# Editing an antibody Fv against a GspE N-terminal domain

The site posed a mixed chemical problem: an antibody had to cover exposed hydrophobic side chains while accommodating the acidic and amide groups around them, which are costly to bury without partners. The target was a type II secretion system GspE N-terminal domain-containing protein from Spirochaetota. All structures and binding effects described here were computed, not measured in a laboratory.

Target sequence: MGSTAKPTERIGEFLVRIGALTSVQADEVLAAQRKQPGKLFGELAIELGFINDEAVNRYLEAKDKGENLNNG

Starting Fv: VH: QVQLQESGPGLVKPSETLSVTCTVSGGSIDFDHYALGWIRQPPGKGLEWIGSIYHGLSTIYNPSLKSRVTISVDTSKNQFSLKLSSVTAADTAVYYCARITMFVKLRRPLTYDLVIRHWGQGTLVTVSS VL: DIQMTQSPSTLSASVGDSVTITCRASQSIDDELAWYQQKPGKAPKLLIYKASTLGSGVPSRFSGSGSGTEFTLTISSLQPDDFATYYCQQSDGGILTFGQGTKLEIK

The predicted pose of the binder on its target:
Amino acid sequence: MGSTAKPTERIGEFLVRIGALTSVQADEVLAAQRKQPGKLFGELAIELGFINDEAVNRYLEAKDKGENLNNG
Amino acid sequence: QVQLQESGPGLVKPSETLSVTCTVSGGSIDFDHYALGWIRQPPGKGLEWIGSIYHGLSTIYNPSLKSRVTISVDTSKNQFSLKLSSVTAADTAVYYCARITMFVKLRRPLTYDLVIRHWGQGTLVTVSS
Amino acid sequence: DIQMTQSPSTLSASVGDSVTITCRASQSIDDELAWYQQKPGKAPKLLIYKASTLGSGVPSRFSGSGSGTEFTLTISSLQPDDFATYYCQQSDGGILTFGQGTKLEIK
């Protein structure tokens, strides 16, 4: 399980997989997002104090790597 | 593998509305830290951002075009579209759709560094009588 | 409104040369600058983001530097494939602004 994201992997799934969030924390972020549907997952996770910007940006960079490998 | 493809009429008459649609394939439209946008390039000239649409369908448009631009999304068709009203010959350009990555900057409030990693192939739209 | 000014507009160079393209912002944009490469008839391709981070699959002969208002793209040991037009781009306030472009031509 490397730092690359799978093509269909969502941000919460990735962050749990790499250990940046626990499953409980990811569920809390999703619950917060349902109450504030105009806010992004990563934004809420940062506001709740679970992660910083580095974790969100790791997901986005990992997603790009996964998509480029599929272009191969 | 996410791909973007523009489609629409290649010729539009002056004063009418230019319309281009971008079809997303290889994945669903996802607004969680991504935006969707339009960029144009007149023949032989530089790139001009037209506008972007974000989660919750909020939009930001280039101030020089704002009064004439509408960007919309149809998630059931996995498409998003550009409409540019009251066109003139100056609107002749290659039109690109884009998926924009929203890298987070830790600030108060949070801000985003917007980077275009995914471009459509582009489609030429000519405004001519 | 942030203006982005590239220099030079056109640059002639030979295979094997090293070249530098500059981009100046009308006000500080921190490190929020991207560089794109565009070949005739093709969509632009991301080279550099966050001023100095290489995009995925981009050769290491491309490098970016700068912060604040002045930024450079350096291409060392030019290859035939590098003759193209280059654009910088900023995104402060959700508004994307491109520089006017630099055409890199074979001498």
């Amino acid at each position: 399980m490397g730092s690359t994201a799978k093509p269909t992997e969502r941000i919460g799934e990735f962050l749990v997989r790499i250990g940046a969030l626990t499953s409980v924390q990811a569920d809390e972020v999703l619950a917060a997002q349902r109450k504030q549907p105009g806010k992004l997952f990563g934004e809420l996770a940062i506001e709740l104090g679970f992660i910083n910007d580095e974790a969100v940006n790791r997901y986005l960079e990992a997603k790009d790597k996964g998509e480029n490998l599929n272009n191969g | 593998q996410v791909q973007l493809q523009e489609s629409g009429p290649g010729l539009v008459k002056p004063s009418e509305t230019l319309s281009v649609t971008c079809t997303v394939s290889g994945g669903s439209i996802d607004f969680d830290h991504y935006a969707l946008g339009w960029i144009r390039q007149p023949p032989g000239k530089g790139l001009e951002w037209i506008g972007s649409i974000y989660h919750g369908l909020s939009t930001i448009y280039n101030p020089s075009l704002k009064s004439r631009v509408t960007i919309s999304v149809d998630t059931s068709k996995n498409q998003f579209s550009l409409k540019l009203s009251s066109v003139t010959a100056a609107d002749t350009a290659v039109y690109y759709c884009a998926r924009i990555t929203m890298f987070v900057k830790l600030r108060r409030p949070l801000t985003y560094d917007l980077v275009i990693r995914h471009w459509g192939q582009g489609t030429l739209v000519t405004v001519s009588s | 409104d942030i203006q982005m000014t590239q220099s030079p507009s056109t640059l002639s160079a030979s295979v094997g040369d090293s070249v530098t393209i500059t981009c100046r912002a009308s006000q500080s944009i921190d490190d929020e600058l991207a560089w794109y490469q565009q070949k005739p008839g093709k969509a632009p391709k991301l080279l550099i983001y966050k001023a100095s981070t290489l995009g995925s699959g981009v050769p290491s002969r491309f490098s970016g530097s700068g912060s604040g208002t002045e930024f450079t793209l350096t291409i060392s040991s030019l290859q035939p494939d590098d003759f193209a037009t280059y654009y910088c781009q900023q995104s402060d306030g959700g508004i994307l602004t491109f520089g006017q472009g630099t055409k890199l031509e074979i001498k």

Residues were numbered sequentially along each chain, not by an antibody convention. Each variant was built on and compared with the template, the best design up to that point.

## Heavy-chain F103L

Heavy-chain F103, in CDR-H3, lay against target N57, L60 and E61. With leucine there, predicted affinity was lower. L103 kept N57 and L60 but lost E61, and probably covered this helical surface less well than a ring.

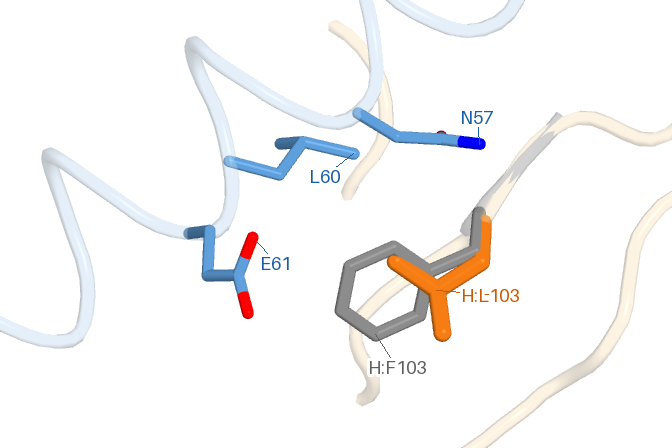
Heavy-chain F103L beside target N57, L60 and E61, with the old side chain gray, the new one orange and target residues blue. These views use one predicted model apiece and draw its polar contacts as dashes; the description keeps to bonds found in a majority of the models.

## Heavy-chain D32N

In CDR-H1, heavy-chain D32 hydrogen-bonded to target Q33 and the backbone of F41, and also packed against F41. The modelled interface deteriorated sharply, and no reliable pose emerged. Asparagine is similar in size but neutral and swaps an acceptor for a donor, so the carboxylate itself seemed important.

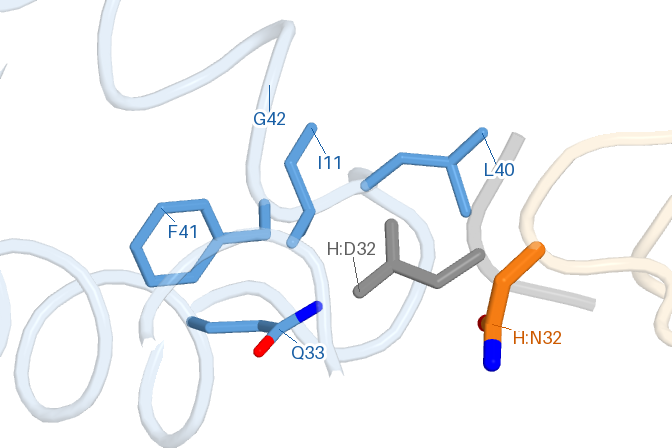
Heavy-chain D32N near target Q33 and F41.

## Heavy-chain D32E and F103Y

These edits lengthened the acid that bonded to target Q33 and F41 and added a hydroxyl to the ring on N57, L60 and E61. Predicted affinity was lower. Heavy-chain E32 touched only target L40, while Y103 kept N57 and L60. Heavy-chain D30 and H33 also lost polar contacts, suggesting that the longer acid displaced CDR-H1.

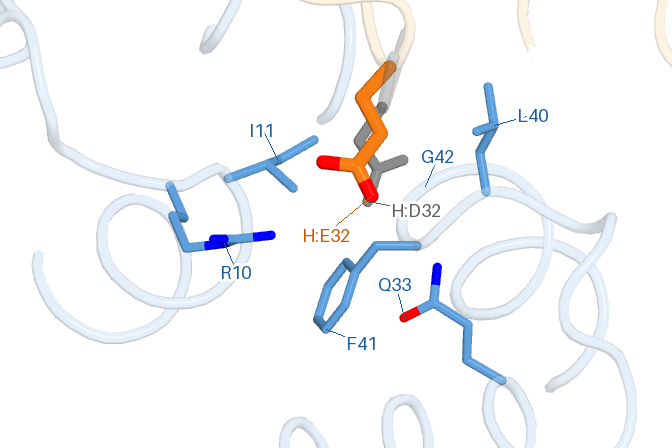
Heavy-chain D32E near target Q33, L40 and F41.

## Heavy-chain V104H and L106Y

In CDR-H3, heavy-chain V104 touched target D53 and V56, with a backbone hydrogen bond to N57, and heavy-chain L106 touched I46 and D53. The modelled interface deteriorated greatly, leaving no dependable pose. The rings may have crowded this patch, though neither was tested alone.

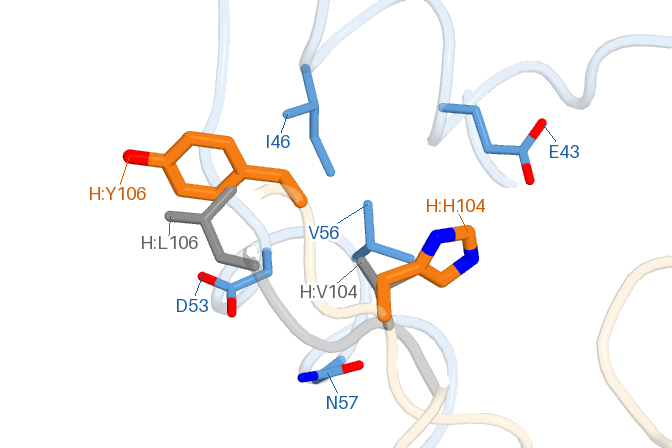
Heavy-chain V104H and L106Y beside target I46, D53, V56 and N57.

## Heavy-chain Y112V and light-chain K50R

Heavy-chain Y112 (CDR-H3) rested on target L40, whereas light-chain K50 (CDR-L2) had no stable contact. Predicted affinity was much lower. The complex could not be modelled with confidence; lost aromatic cover over L40 was a plausible but unproven cause.

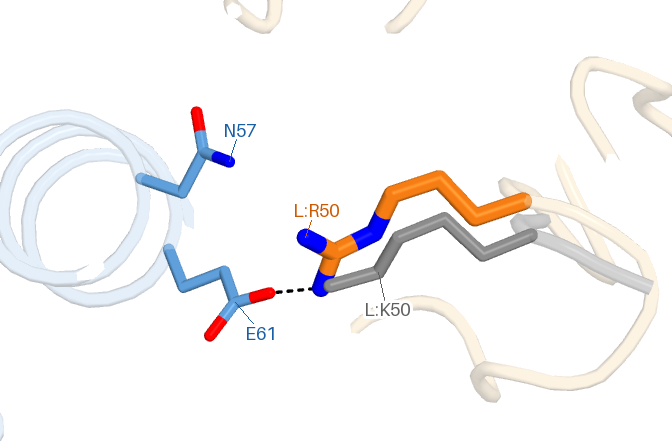
Light-chain K50R near target N57 and E61.

## Heavy-chain F103Y and L110I

Heavy-chain F103 lay on target N57, L60 and E61, and heavy-chain L110, further along CDR-H3, on E43. The modelled interface improved, and this variant became the template. Y103 kept N57 and L60, while I110 added target I46 to its E43 contact. Isoleucine's branching may have extended the hydrophobic packing, but the credit belonged to the pair.

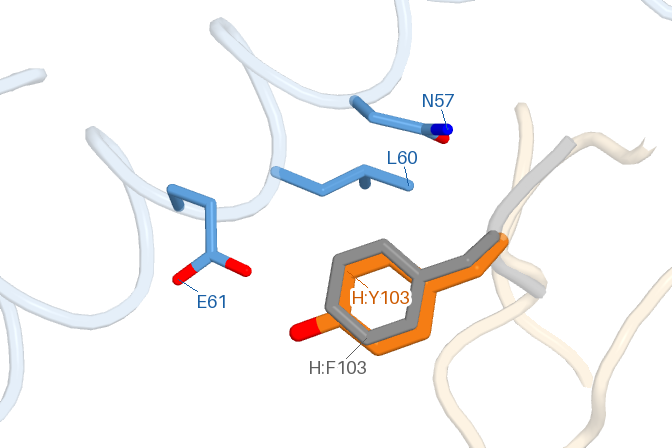
Heavy-chain F103Y against target N57, L60 and E61.

## Heavy-chain L106N and light-chain S56D

Heavy-chain L106 packed against target I46 and D53, and light-chain S56 (CDR-L2) hydrogen-bonded to D64 and N68. Predicted affinity was essentially unchanged, and the template stayed. N106 made no lasting contact, D56 bonded only to N68, and heavy-chain D32 lost its hydrogen bonds. New contacts with target K63 and E67 may have compensated.

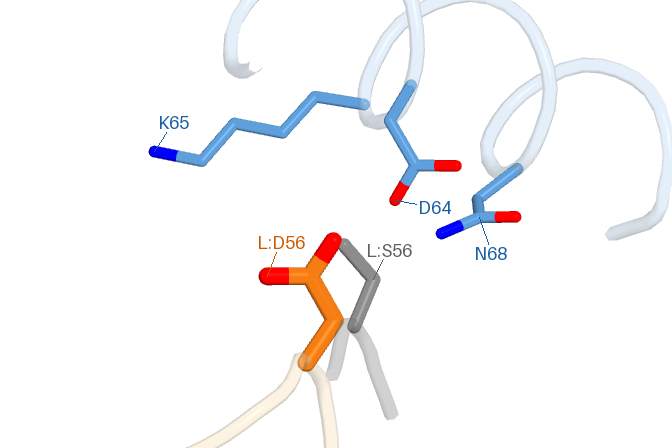
Light-chain S56D near target D64, K65 and N68.

## Heavy-chain H33Y

Heavy-chain H33 (CDR-H1) sat among target L40, G42, V56 and L60 and hydrogen-bonded to the G42 backbone. Tyrosine gave lower predicted affinity. It kept that bond and reached target I11, but heavy-chain D32 lost its bonds to Q33 and F41. The larger ring probably pushed its neighbour out of position.

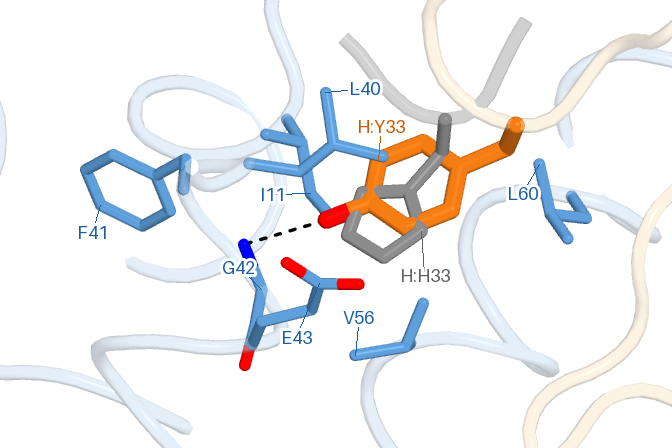
Heavy-chain H33Y among target I11, L40, G42, V56 and L60.

## Heavy-chain V104L and L106F

Both edits enlarged hydrophobic residues, heavy-chain V104 on target D53 and V56 and heavy-chain L106 on I46 and D53. The modelled interface deteriorated. L104 gained I46 and F106 gained a backbone hydrogen bond to D53, although light-chain S56 lost its bond to target D64. These contacts did not clearly explain the result.

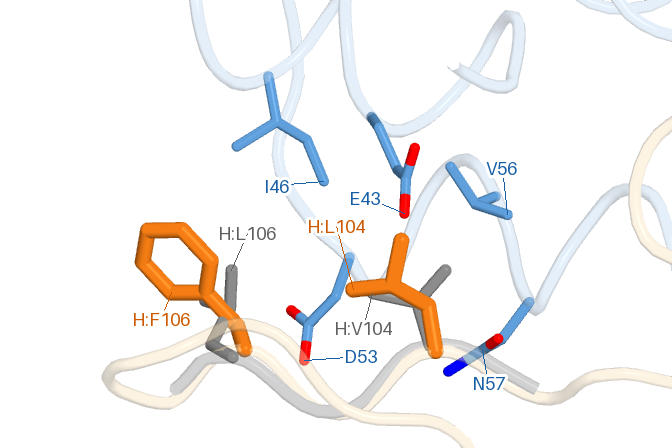
Heavy-chain V104L and L106F beside target I46, D53 and V56.

## Heavy-chain V104I and light-chain G93N

Heavy-chain V104 contacted target D53, V56 and N57, while light-chain G93 (CDR-L3) had no persistent partner. Predicted affinity held level, and neither edit was kept. I104 retained valine's contacts and added target I46, and N93 remained unengaged. A slightly larger β-branched residue apparently fitted.

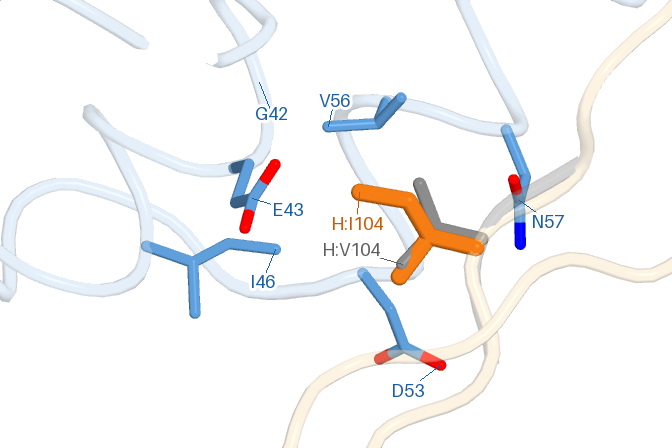
Heavy-chain V104I near target I46, D53, V56 and N57.

## Heavy-chain F31Y and R99Y

Heavy-chain F31 (CDR-H1) only grazed target L40, and heavy-chain R99 (CDR-H3) formed a salt bridge with E67. The modelled interface was about as good as before, so the template stood. Y31 still just brushed L40, and Y99 had no steady partner. Either the bridge contributed little or the edits offset each other.

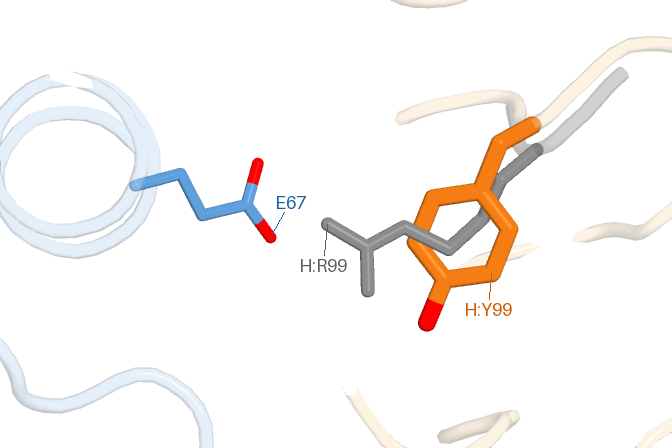
Heavy-chain R99Y near target E67.

## Heavy-chain Y34H and V104W

Heavy-chain Y34 (CDR-H1) packed against target L60, and heavy-chain V104 against D53 and V56. Predicted affinity was far lower, with no credible pose. Tryptophan was probably too bulky for valine's place, though the histidine could have contributed.

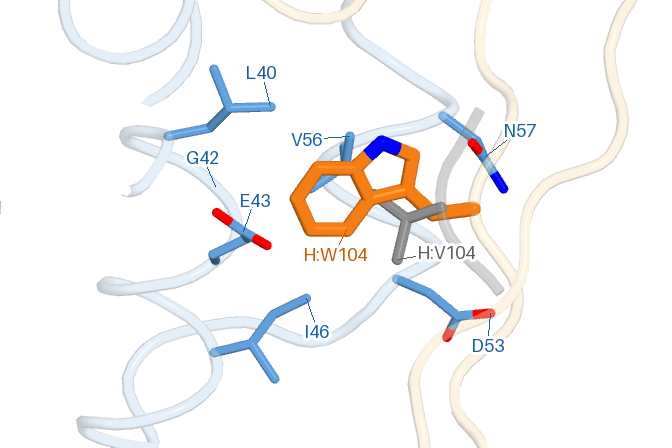
Heavy-chain V104W near target I46, D53, V56 and N57.

## Heavy-chain I60Y and R117N

Heavy-chain I60 (CDR-H2) had no regular target contact, whereas heavy-chain R117 (CDR-H3) formed salt bridges with target E61 and D64. Predicted affinity was higher, and both edits entered the template. Y60 remained unengaged and N117 scarcely reached D64, so the contacts did not account for the gain. Exposed salt bridges can be worth little once desolvation is paid for.

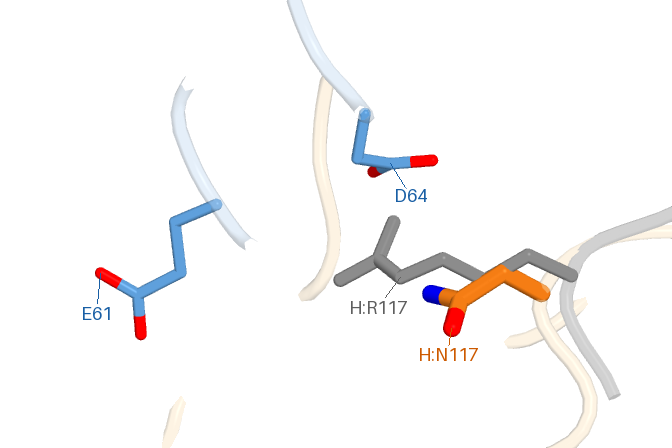
Heavy-chain R117N near target E61 and D64.

## Heavy-chain H33M and V104H

Heavy-chain H33 bonded to the target G42 backbone amid L40, V56 and L60, and heavy-chain V104 lay on D53 and V56. The modelled interface deteriorated severely. M33 shifted to target Y59, L60 and K63 without the G42 bond, H104 met G42, I46 and V56, and heavy-chain D32 lost F41. Together the edits seemed to unseat CDR-H1.

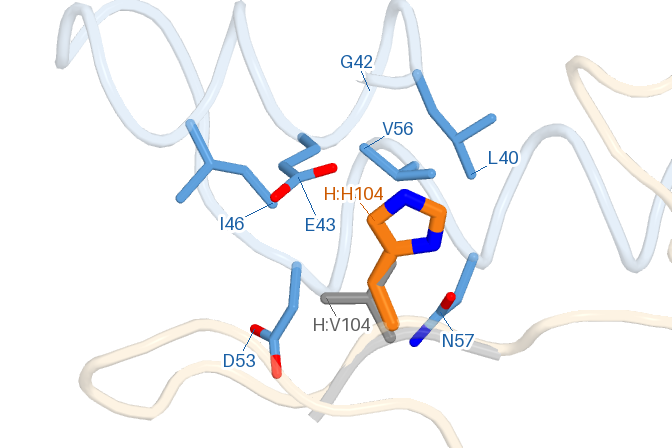
Heavy-chain V104H beside target G42, I46 and V56.

## Heavy-chain V104I and Y112G

Heavy-chain V104 touched target D53, V56 and N57, while heavy-chain Y112 covered L40 and hydrogen-bonded to E43. Predicted affinity was much lower. I104 kept valine's contacts, but G112 made none, and heavy-chain M102 and I110 lost target L40 and I46, respectively. Because V104I had been tolerated earlier, removing a ring that supported the loop was the likelier cause.

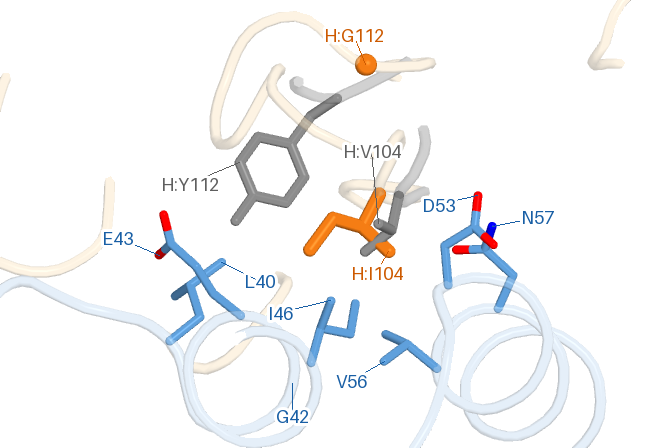
Heavy-chain V104I and Y112G near target L40, E43, D53 and V56.

## Heavy-chain Y34L and V104P

Heavy-chain Y34 lay on target L60, and heavy-chain V104 bonded through its backbone to N57. There was no clear change in the modelled interface, and the template was retained. L34 moved to target K63. P104, lacking an amide hydrogen, lost the N57 bond but packed against I46, D53 and V56, where its compactness may have suited the space.

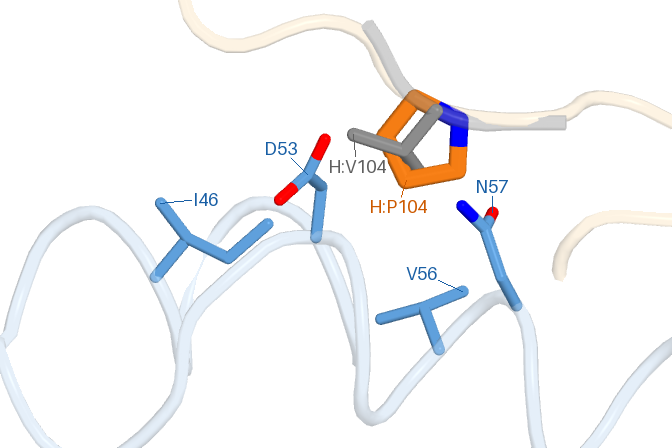
Heavy-chain V104P beside target I46, D53, V56 and N57.

## Heavy-chain D32L and L106I

Heavy-chain D32 bonded to target Q33 and F41, and heavy-chain L106 touched D53. Predicted affinity fell steeply. I106 packed against target N52 and D53, but L32 had no stable contact. Leucine's side chain cannot accept hydrogen bonds, which again pointed to a need for aspartate.

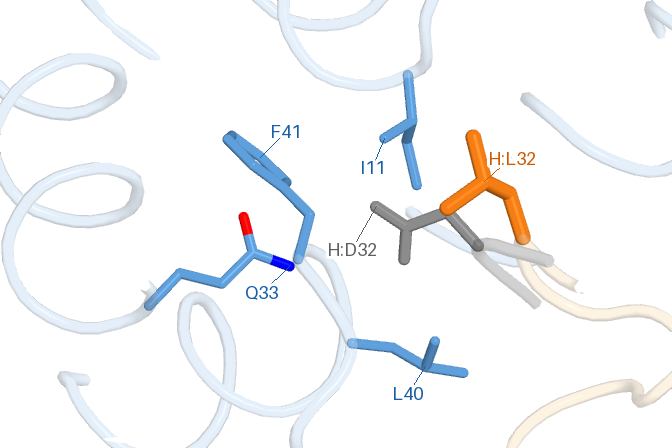
Heavy-chain D32L near target Q33 and F41.

## Heavy-chain F31Y

Heavy-chain F31, which made only glancing contact with target L40, was now edited alone. The modelled interface improved, and the edit was kept. Y31 hydrogen-bonded to the target P7 backbone and packed against T8, R10 and K63, its hydroxyl probably securing the ring by the N-terminal loop. These contacts had not appeared alongside R99Y on the earlier template, suggesting that context mattered.

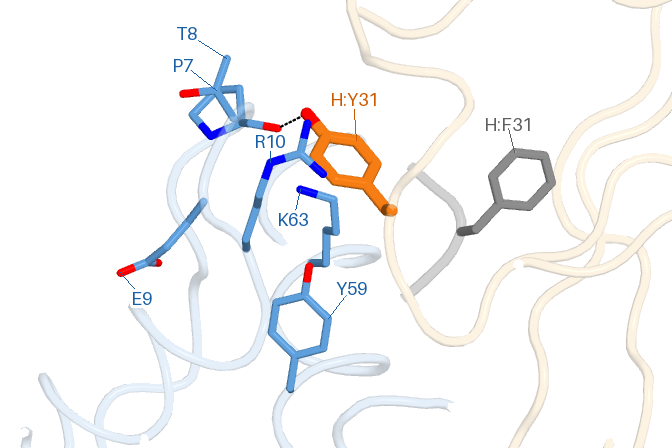
Heavy-chain F31Y near target P7, T8, R10 and K63, with the old binder laid onto the new pose.

## The resulting design

The best design carried heavy-chain F31Y, I60Y, F103Y, L110I and R117N. Its predicted affinity was far higher than that of the starting Fv, and its interface was modelled with confidence.

Final Fv: VH: QVQLQESGPGLVKPSETLSVTCTVSGGSIDYDHYALGWIRQPPGKGLEWIGSIYHGLSTYYNPSLKSRVTISVDTSKNQFSLKLSSVTAADTAVYYCARITMYVKLRRPITYDLVINHWGQGTLVTVSS VL: DIQMTQSPSTLSASVGDSVTITCRASQSIDDELAWYQQKPGKAPKLLIYKASTLGSGVPSRFSGSGSGTEFTLTISSLQPDDFATYYCQQSDGGILTFGQGTKLEIK

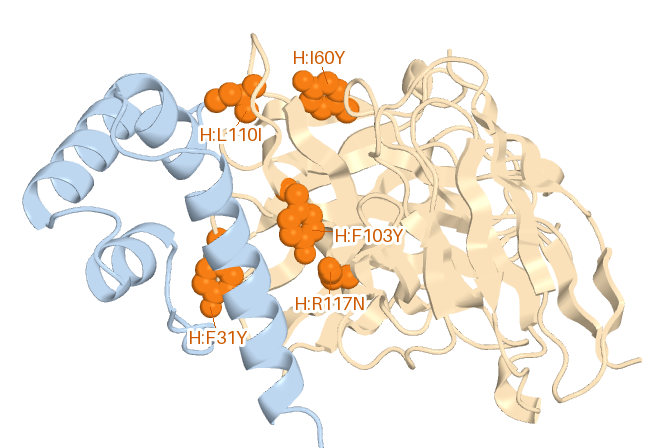
The final complex, with the target pale blue, the binder pale orange and side chains that differ from the start as orange spheres.

## What this target wants from a binder

The predictions favored a precise polar anchor in CDR-H1: heavy-chain D32 facing target Q33 and the F41 backbone, and H33 at the G42 backbone. Every variant that replaced either fared worse. Beside them, heavy-chain Y31 extended the interface to target P7, T8 and R10.

In heavy-chain CDR-H3, they favored a ring at 103 over target N57 and L60, a compact nonpolar residue at 104 against D53 and V56, and tyrosine at 112 over L40. Isoleucine at 110, reaching target I46, was favored in combination with Y103.

The changes to avoid were altering the charge or length of heavy-chain D32, placing aromatic rings at 104 and shrinking Y112, although the last two rested on paired edits. Salt bridges from heavy-chain R99 and R117 to the target's acidic helix appeared dispensable, and additional contacts alone did not ensure higher predicted affinity.